Mutating a minibinder against a mannose-specific PTS EIIAB component

The target is the mannose-specific EIIAB component of a phosphotransferase system (PTS) from Propionibacteriales, possibly just one domain of it.

Target sequence: MPGIIVTGHGHFATGIVSALELILGPQDGLVAVDFPEGDTATQITENLTSAVDSFGGGAVVVFSDLRGGQPFNVASALCTDHPNLRVAFGTNLPLLIEAVTRFGGNAIHVPDETLLEEVIRAGAESVGKFTVGTGASSAQDDWD

Starting binder, an 80-residue miniprotein: SEFEKELRKLARKIVREAFKKKPRLSAADIAEVAMEARRLAREAIERRYKENGLEEPSEEEKEKAANLLAKFVLEELRKQ

Backbone model:
Amino acid sequence: MPGIIVTGHGHFATGIVSALELILGPQDGLVAVDFPEGDTATQITENLTSAVDSFGGGAVVVFSDLRGGQPFNVASALCTDHPNLRVAFGTNLPLLIEAVTRFGGNAIHVPDETLLEEVIRAGAESVGKFTVGTGASSAQDDWD
Amino acid sequence: SEFEKELRKLARKIVREAFKKKPRLSAADIAEVAMEARRLAREAIERRYKENGLEEPSEEEKEKAANLLAKFVLEELRKQ
């Protein structure tokens, strides 16, 4: 499994990693980097740099909360000096479950771009709303 | 160990049965399978202690069994 770093504002990273590990158990190579109130751009830079470097130049994927947020911007800037680093945004729990499940077993290289795109798509497709009558009709998953 | 071998057999059965029901597993399906595996592992270690005349396993021992079976389930899922 490549290194997986989750990062985001407040306790997004530790919070979502705790949910994942409750379900799947501890995951070696899964690291949470929070950006809590009071931390500076310098502090998140140091924390993310340290987390990436802890994988010894091996493959790493960063999953950030918000495109354009400081965690995302800092991680993206690190790509210049880390050719095996990839950065995603808009992270949710289904996305991370897919990542941990699908990236396993092949992990001295960055995930194939197709595989990363599939994991991201699965995460995006799991966002939705409850639709009245869904439980009564197997032929209609959604009114939309 | 013998218990570890039992858990590996159980993981293969759990994953095989999951794919009989659905040809592709969503993240929610994977979570449900993993949580069921954790419950079954806790039951398995409790049963093994009773069968050997031992006191009930500690919460730590149950959690280790649950984590181990969940790990084996993930390993089996990755083979798909």
């Amino acid at each position: 499994m490549p290194g997986i770093i989750v990062t985001g504002h407040g306790h997004f990273a530790t919070g979502i990693v705790s949910a994942l590990e409750l379900i799947l158990g501890p995951q070696d190579g899964l690291v949470a980097v929070d950006f809590p109130e009071g931390d500076t751009a310098t502090q998140i830079t140091e924390n993310l740099t340290s987390a990436v470097d802890s994988f010894g130049g091996g493959a790493v994927v960063v999953f950030s909360d918000l495109r354009g947020g400081q965690p995302f911007n800092v991680a993206s800037a690190l790509c210049t000096d880390h050719p095996n680093l990839r950065v995603a945004f808009g992270t949710n729990l289904p996305l991370l479950i897919e990542a941990v499940t699908r990236f396993g077993g092949n992990a001295i290289h960055v995930p194939d771009e197709t595989l990363l795109e599939e994991v991201i798509r699965a995460g995006a497709e799991s966002v939705g709303k409850f639709t009245v009558g869904t439980g009564a009709s197997s032929a209609q998953d959604d009114w939309d | 160990s013998e218990f570890e071998k039992e858990l590996r057999k159980l993981a293969r059965k759990i994953v095989r049965e999951a794919f009989k029901k659905k040809p592709r597993l969503s993240a929610a399906d994977i979570a449900e399978v993993a949580m069921e595996a954790r419950r079954l592992a806790r039951e398995a270690i409790e049963r093994r202690y009773k069968e050997n005349g031992l006191e009930e396993p500690s919460e730590e021992e149950k959690e280790k069994a649950a984590n181990l079976l969940a790990k084996f389930v993930l390993e089996e899922l990755r083979k798909q």

The site is a largely nonpolar, mostly helical surface. One side offers target Ile23, Leu24 and Pro26, and the other target Pro94, Ile97, Glu98, Val100, Thr101 and Gly104. The binder meets it with its second and third helices. All structures here are predicted, and every effect comes from comparing computed interfaces, with nothing measured. Each variant is built on the best design so far, the incumbent, and mutations always refer to the binder.

Variant 1. For A27L, we'd expect binding to be far weaker than the incumbent's. Ala27, early in helix 2, rests against target Pro94 and Ile97 and makes a backbone hydrogen bond to target Glu98. With leucine, the complex has no reliable predicted arrangement, which suggests too little room for a bulky side chain.

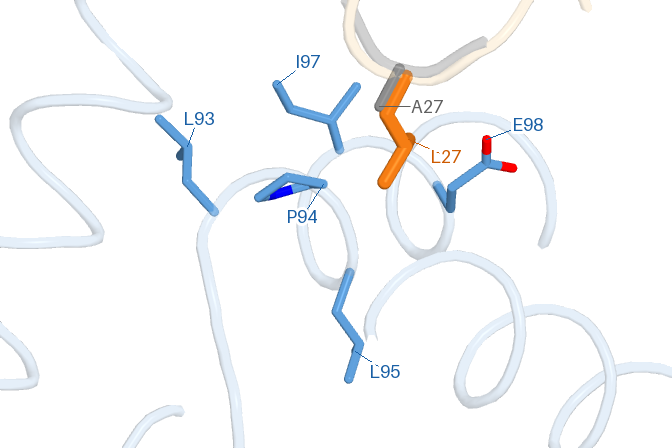
A27L laid onto the earlier design's pose near target Pro94, Ile97 and Glu98, with the old side chain gray, the new one orange and target residues blue. Here and below, any dashes link polar atoms that lie close in one sampled model; the text counts only contacts that most of the models share.

Variant 2. M35I is predicted to give a better binder. Met35, in helix 2, lies against target Ile23. Isoleucine only grazes that residue, and binder Ala31 loses its own packing there. The contacts therefore don't explain the gain. M35I enters the incumbent.

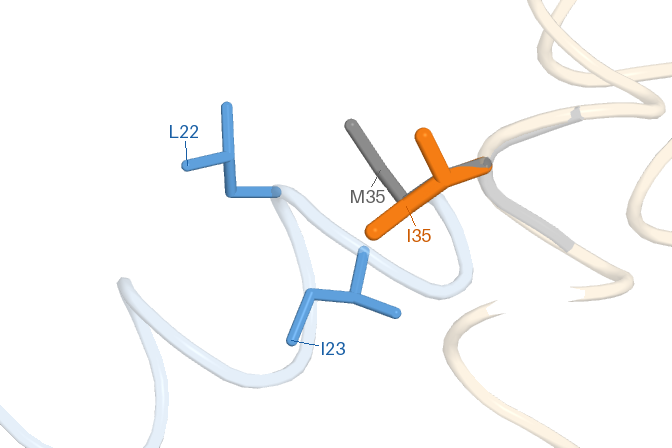
M35I beside target Leu22 and Ile23.

Variant 3. With A27S, I30V, L77K and R78L, the modelled interaction suffers badly. Ser27 keeps alanine's neighbors and hydrogen-bonds to target Glu98 and the Pro94 backbone. Val30 holds target Ile97 but gives up Thr101, which Lys77, like Leu77, only brushes. In helix 3, Leu78 lies against target Thr101 and Gly104 but cannot replace arginine's hydrogen bonds to the Val100 and Thr101 backbone. That loss is a plausible cause, though no single mutation is isolated.

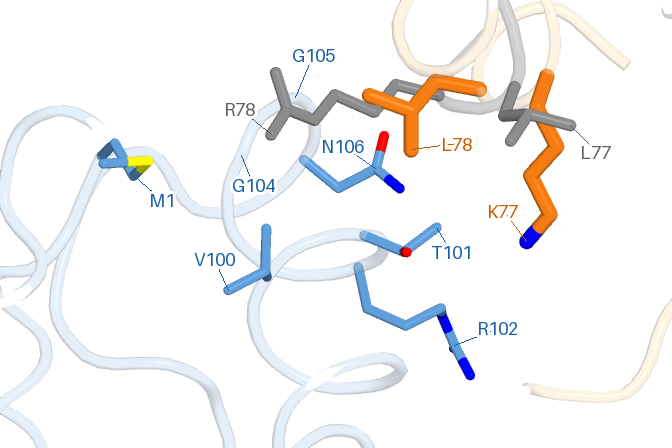
R78L and L77K near target Val100, Thr101 and Gly104.

Variant 4. The A27P variant is predicted to engage the target more strongly than the incumbent does. Proline lacks an amide hydrogen, and the backbone bond to target Glu98 disappears. Its ring, however, keeps target Pro94 and Ile97 and also reaches Ala122. A compact, rigid residue, well tolerated near the start of a helix, seems to fill a space that leucine overcrowds. A27P is carried forward.

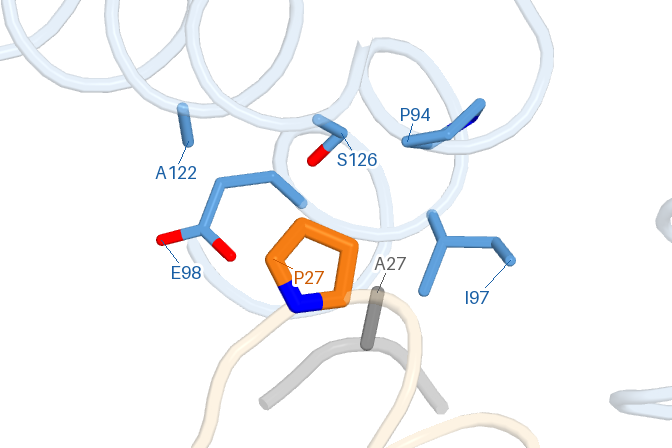
A27P among target Pro94, Ile97, Glu98 and Ala122.

Variant 5. For A28F, we'd expect binding on par with the incumbent's. Ala28, in helix 2, has no lasting contact with the target. Phenylalanine reaches target Pro94 and Ser126, but binder Pro27 loses target Ala122, so the changes may cancel. The incumbent stays.

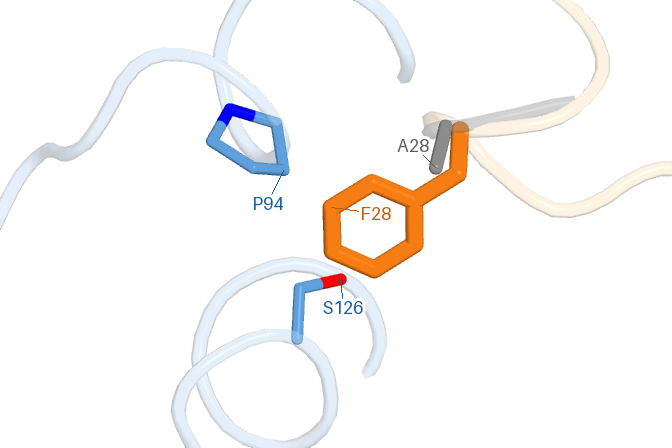
A28F beside target Pro94 and Ser126.

Variant 6. A70S is probably a neutral change for predicted binding. Ala70, in helix 3, just skims target Leu24, and serine skims both Leu24 and Gly25. Binder Pro27 again slips off target Ala122. Such light contacts apparently count for little, and the mutation is not adopted.

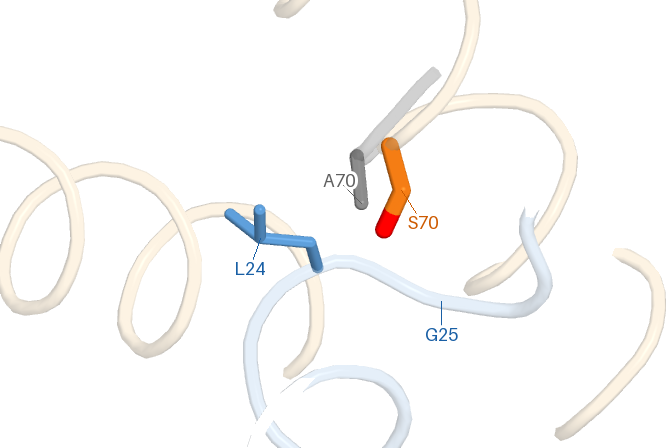
A70S next to target Leu24 and Gly25.

Variant 7. With Q80N, the computed interaction is essentially unaffected. Neither amide side chain at the binder's C-terminus makes steady contact with the target. Binder Pro27 picks up packing against target Glu98, without evident benefit. The incumbent stands.

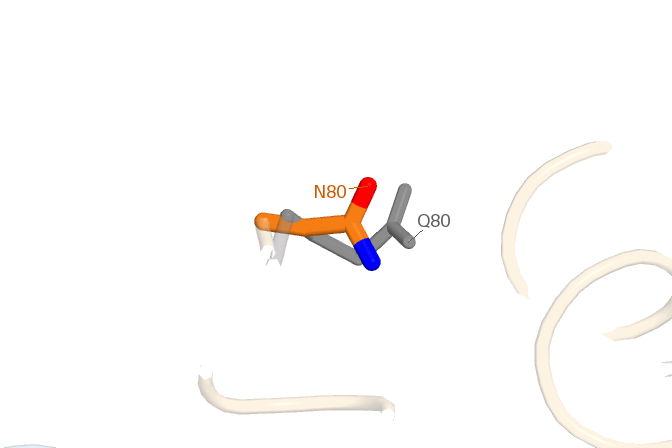
Q80N, with no target residue close enough to be drawn.

Variant 8. The variant with P27M, R38A, L77I and R78W is predicted to engage the target far less strongly. No dependable pose emerges. In the incumbent, Pro27 nestles against target Pro94, Ile97 and Ala122, and Leu77 against target Thr101. Arg38 hydrogen-bonds to the target backbone at Leu22, and Arg78 at Val100 and Thr101. Removing both arginines while enlarging position 27 offers several possible causes that cannot be separated.

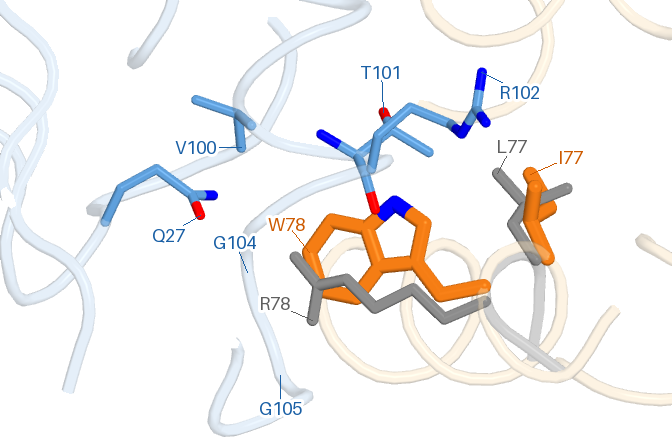
R78W and L77I laid onto the earlier design's pose near target Val100, Thr101 and Gly104.

Variant 9. For A31N, we'd expect much weaker binding than the incumbent's. Ala31, in helix 2, lightly touches target Ile23 and Ile97. Asparagine presses against Ile23, while binder Pro27 loses target Ala122. A larger, polar amide probably pays for shedding water between these hydrocarbon side chains, where it finds no hydrogen-bond partner.

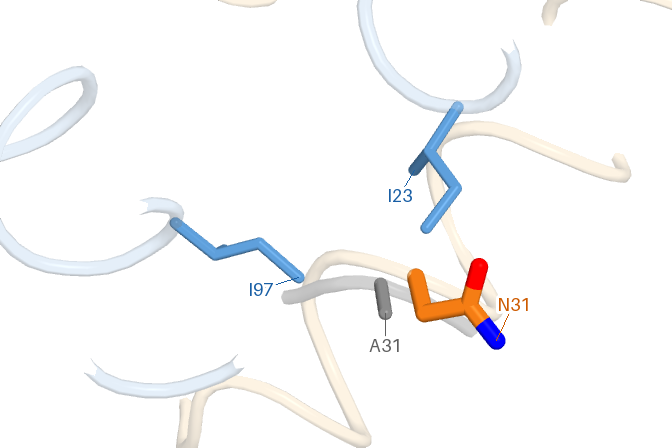
A31N between target Ile23 and Ile97.

Variant 10. Together, E17R, A28F, L69I and A70S are predicted to make a better binder. Positions 17 and 69 stay clear of the target, and Ser70 skims target Leu24 and Gly25. Phe28 now meets target Trp143 as well as Pro94 and Ser126. Binder Ala31 and Ile35 also close on Trp143, and Ile35 firms up against target Ile23, though Pro27 loses target Ala122. This nonpolar cluster around the tryptophan may explain the gain, but A28F and A70S were each neutral alone, so the credit belongs to the set. All four are carried forward.

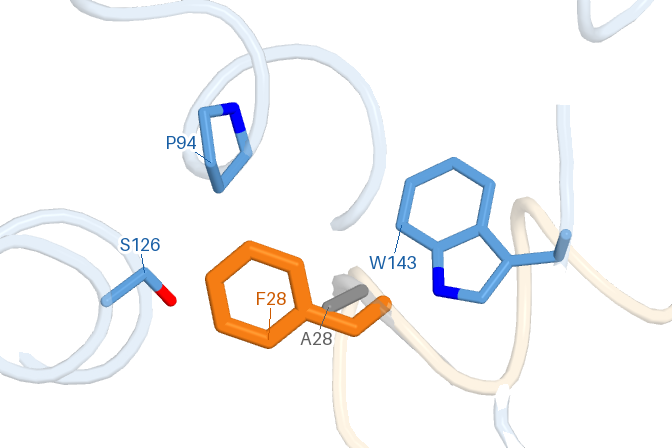
A28F with target Pro94, Ser126 and Trp143.

Variant 11. With N67S, the predicted interaction suffers. Asn67, in helix 3, sits against Pro26 in a target loop. The shorter serine hardly reaches it, so lost packing is a likely cost. Asn67 stays.

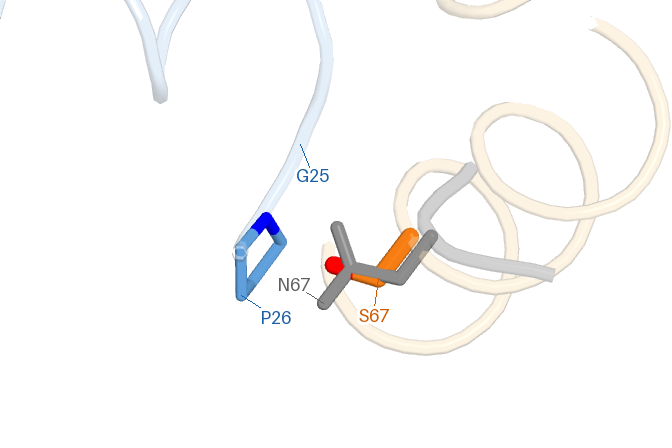
N67S near target Gly25 and Pro26.

Variant 12. The N67L variant is modelled to engage the target far less strongly than the incumbent does. Leucine keeps the contact with target Pro26, yet binder Arg78 loses its hydrogen bond to the target Thr101 backbone. Reaching Pro26 is evidently not enough. Taken with the serine result, this suggests that both asparagine's size and its flat, polar amide matter.

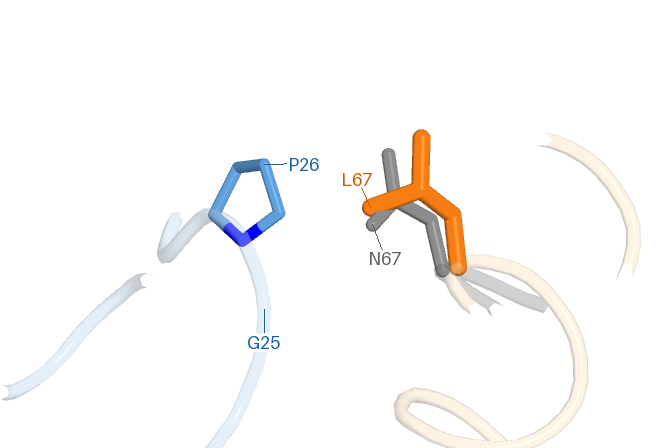
N67L near target Gly25 and Pro26.

Variant 13. For R38W, we'd expect binding to be far weaker. In this incumbent, Arg38 of helix 2 only brushes target Leu22, Ile23 and Gly25. Tryptophan finds no stable contact, and binder Ile35 comes off target Ile23. A flexible arginine may suit this edge better than a rigid ring, though such light contacts hardly account for so large a drop.

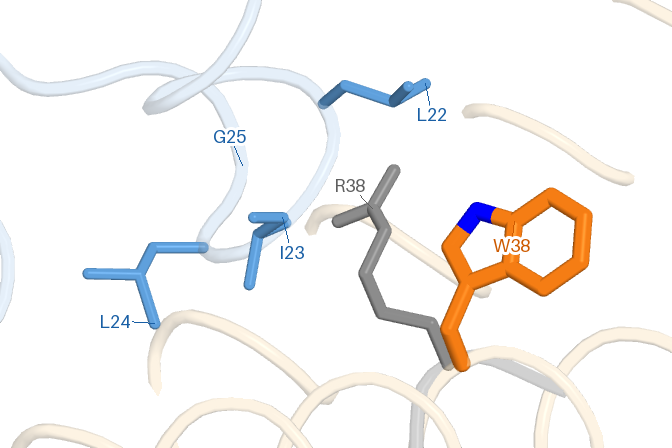
R38W near target Leu22, Ile23, Leu24 and Gly25.

Variant 14. The combination of R24K, F28D, A34M and E51K is probably neutral for predicted binding. Positions 24 and 51 make no steady target contact. Asp28 gives up all of phenylalanine's contacts, binder Ala31 and Ile35 leave target Trp143, and Ile35 also leaves target Ile23. Met34 meets target Leu24, whereas alanine met Ile23. Binder Ser70 gains a hydrogen bond to the target Leu24 backbone and Pro27 regains target Ala122, perhaps offsetting the losses. The incumbent is unchanged.

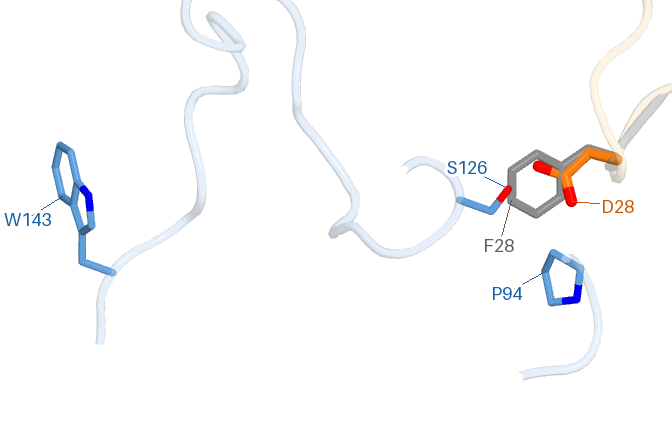
F28D near target Pro94, Ser126 and Trp143.

Variant 15. With R24K, F28D, E43K and Q80N, the modelled interaction is about the same. Positions 24, 43 and 80 hold no contact with the target. Asp28 only grazes target Trp143, while binder Pro27 recovers target Ala122. Phe28 thus looks dispensable in these combinations, but the incumbent keeps it.

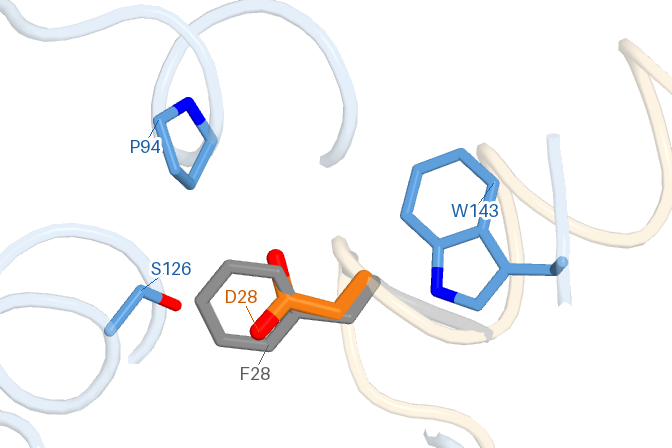
F28D and the nearby target Pro94, Ser126 and Trp143.

Variant 16. The I30V variant is predicted to engage the target about as strongly as the incumbent does. One carbon shorter, this helix 2 residue keeps target Ile97 but loses Thr101. Binder Phe28, Ala31 and Ile35 lose target Trp143, Pro27 gains target Glu98, and binder Arg24 approaches the like-charged target Arg102. The tolerance suggests that the Trp143 contacts are not essential, and that I30V alone is unlikely to explain variant 3. Ile30 stays.

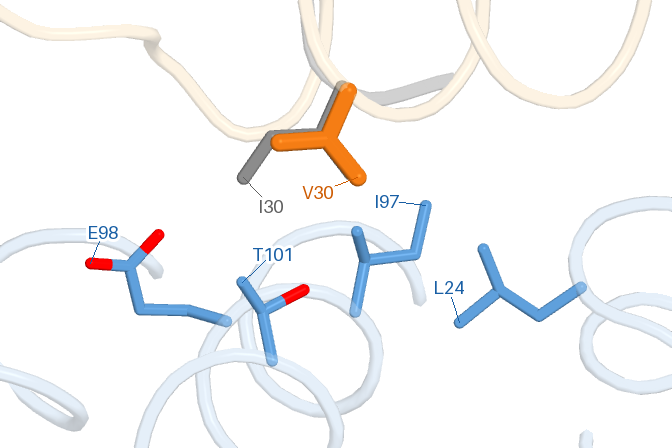
I30V with target Leu24, Ile97, Glu98 and Thr101.

The best design overall is variant 10, carrying E17R, A27P, A28F, M35I, L69I and A70S. Its interface is confidently modelled, and its predicted binding is far better than the starting design's.

Final binder: SEFEKELRKLARKIVRRAFKKKPRLSPFDIAEVAIEARRLAREAIERRYKENGLEEPSEEEKEKAANLISKFVLEELRKQ

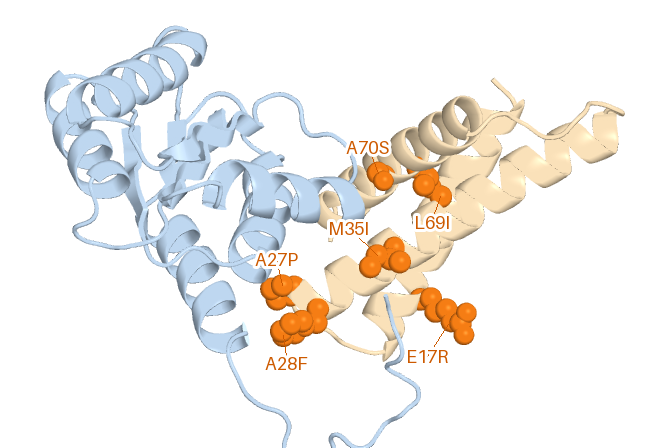
The whole final complex, with the target pale blue, the binder pale orange and the side chains that differ from the start as orange spheres.

The predictions favor a close, mostly nonpolar fit along binder helix 2. That means compact proline at 27 against target Pro94 and Ile97, isoleucine or valine at 30 on target Ile97, small alanine at 31, and isoleucine at 35, which joins Ala34 on target Ile23. Binder Phe28, Ala31, Glu32 and Ile35 surround target Trp143, although that patch appears optional.

On helix 3, the predictions favor keeping Asn67 against target Pro26. Binder Leu74 and Leu77 cover target Val100 and Thr101, and Arg78 hydrogen-bonds to the backbone of both. Each variant replacing Arg78 fares badly, though always alongside other mutations. The predictions argue against long or bulky side chains at 27, asparagine at 31, tryptophan in place of Arg38, and serine or leucine at 67.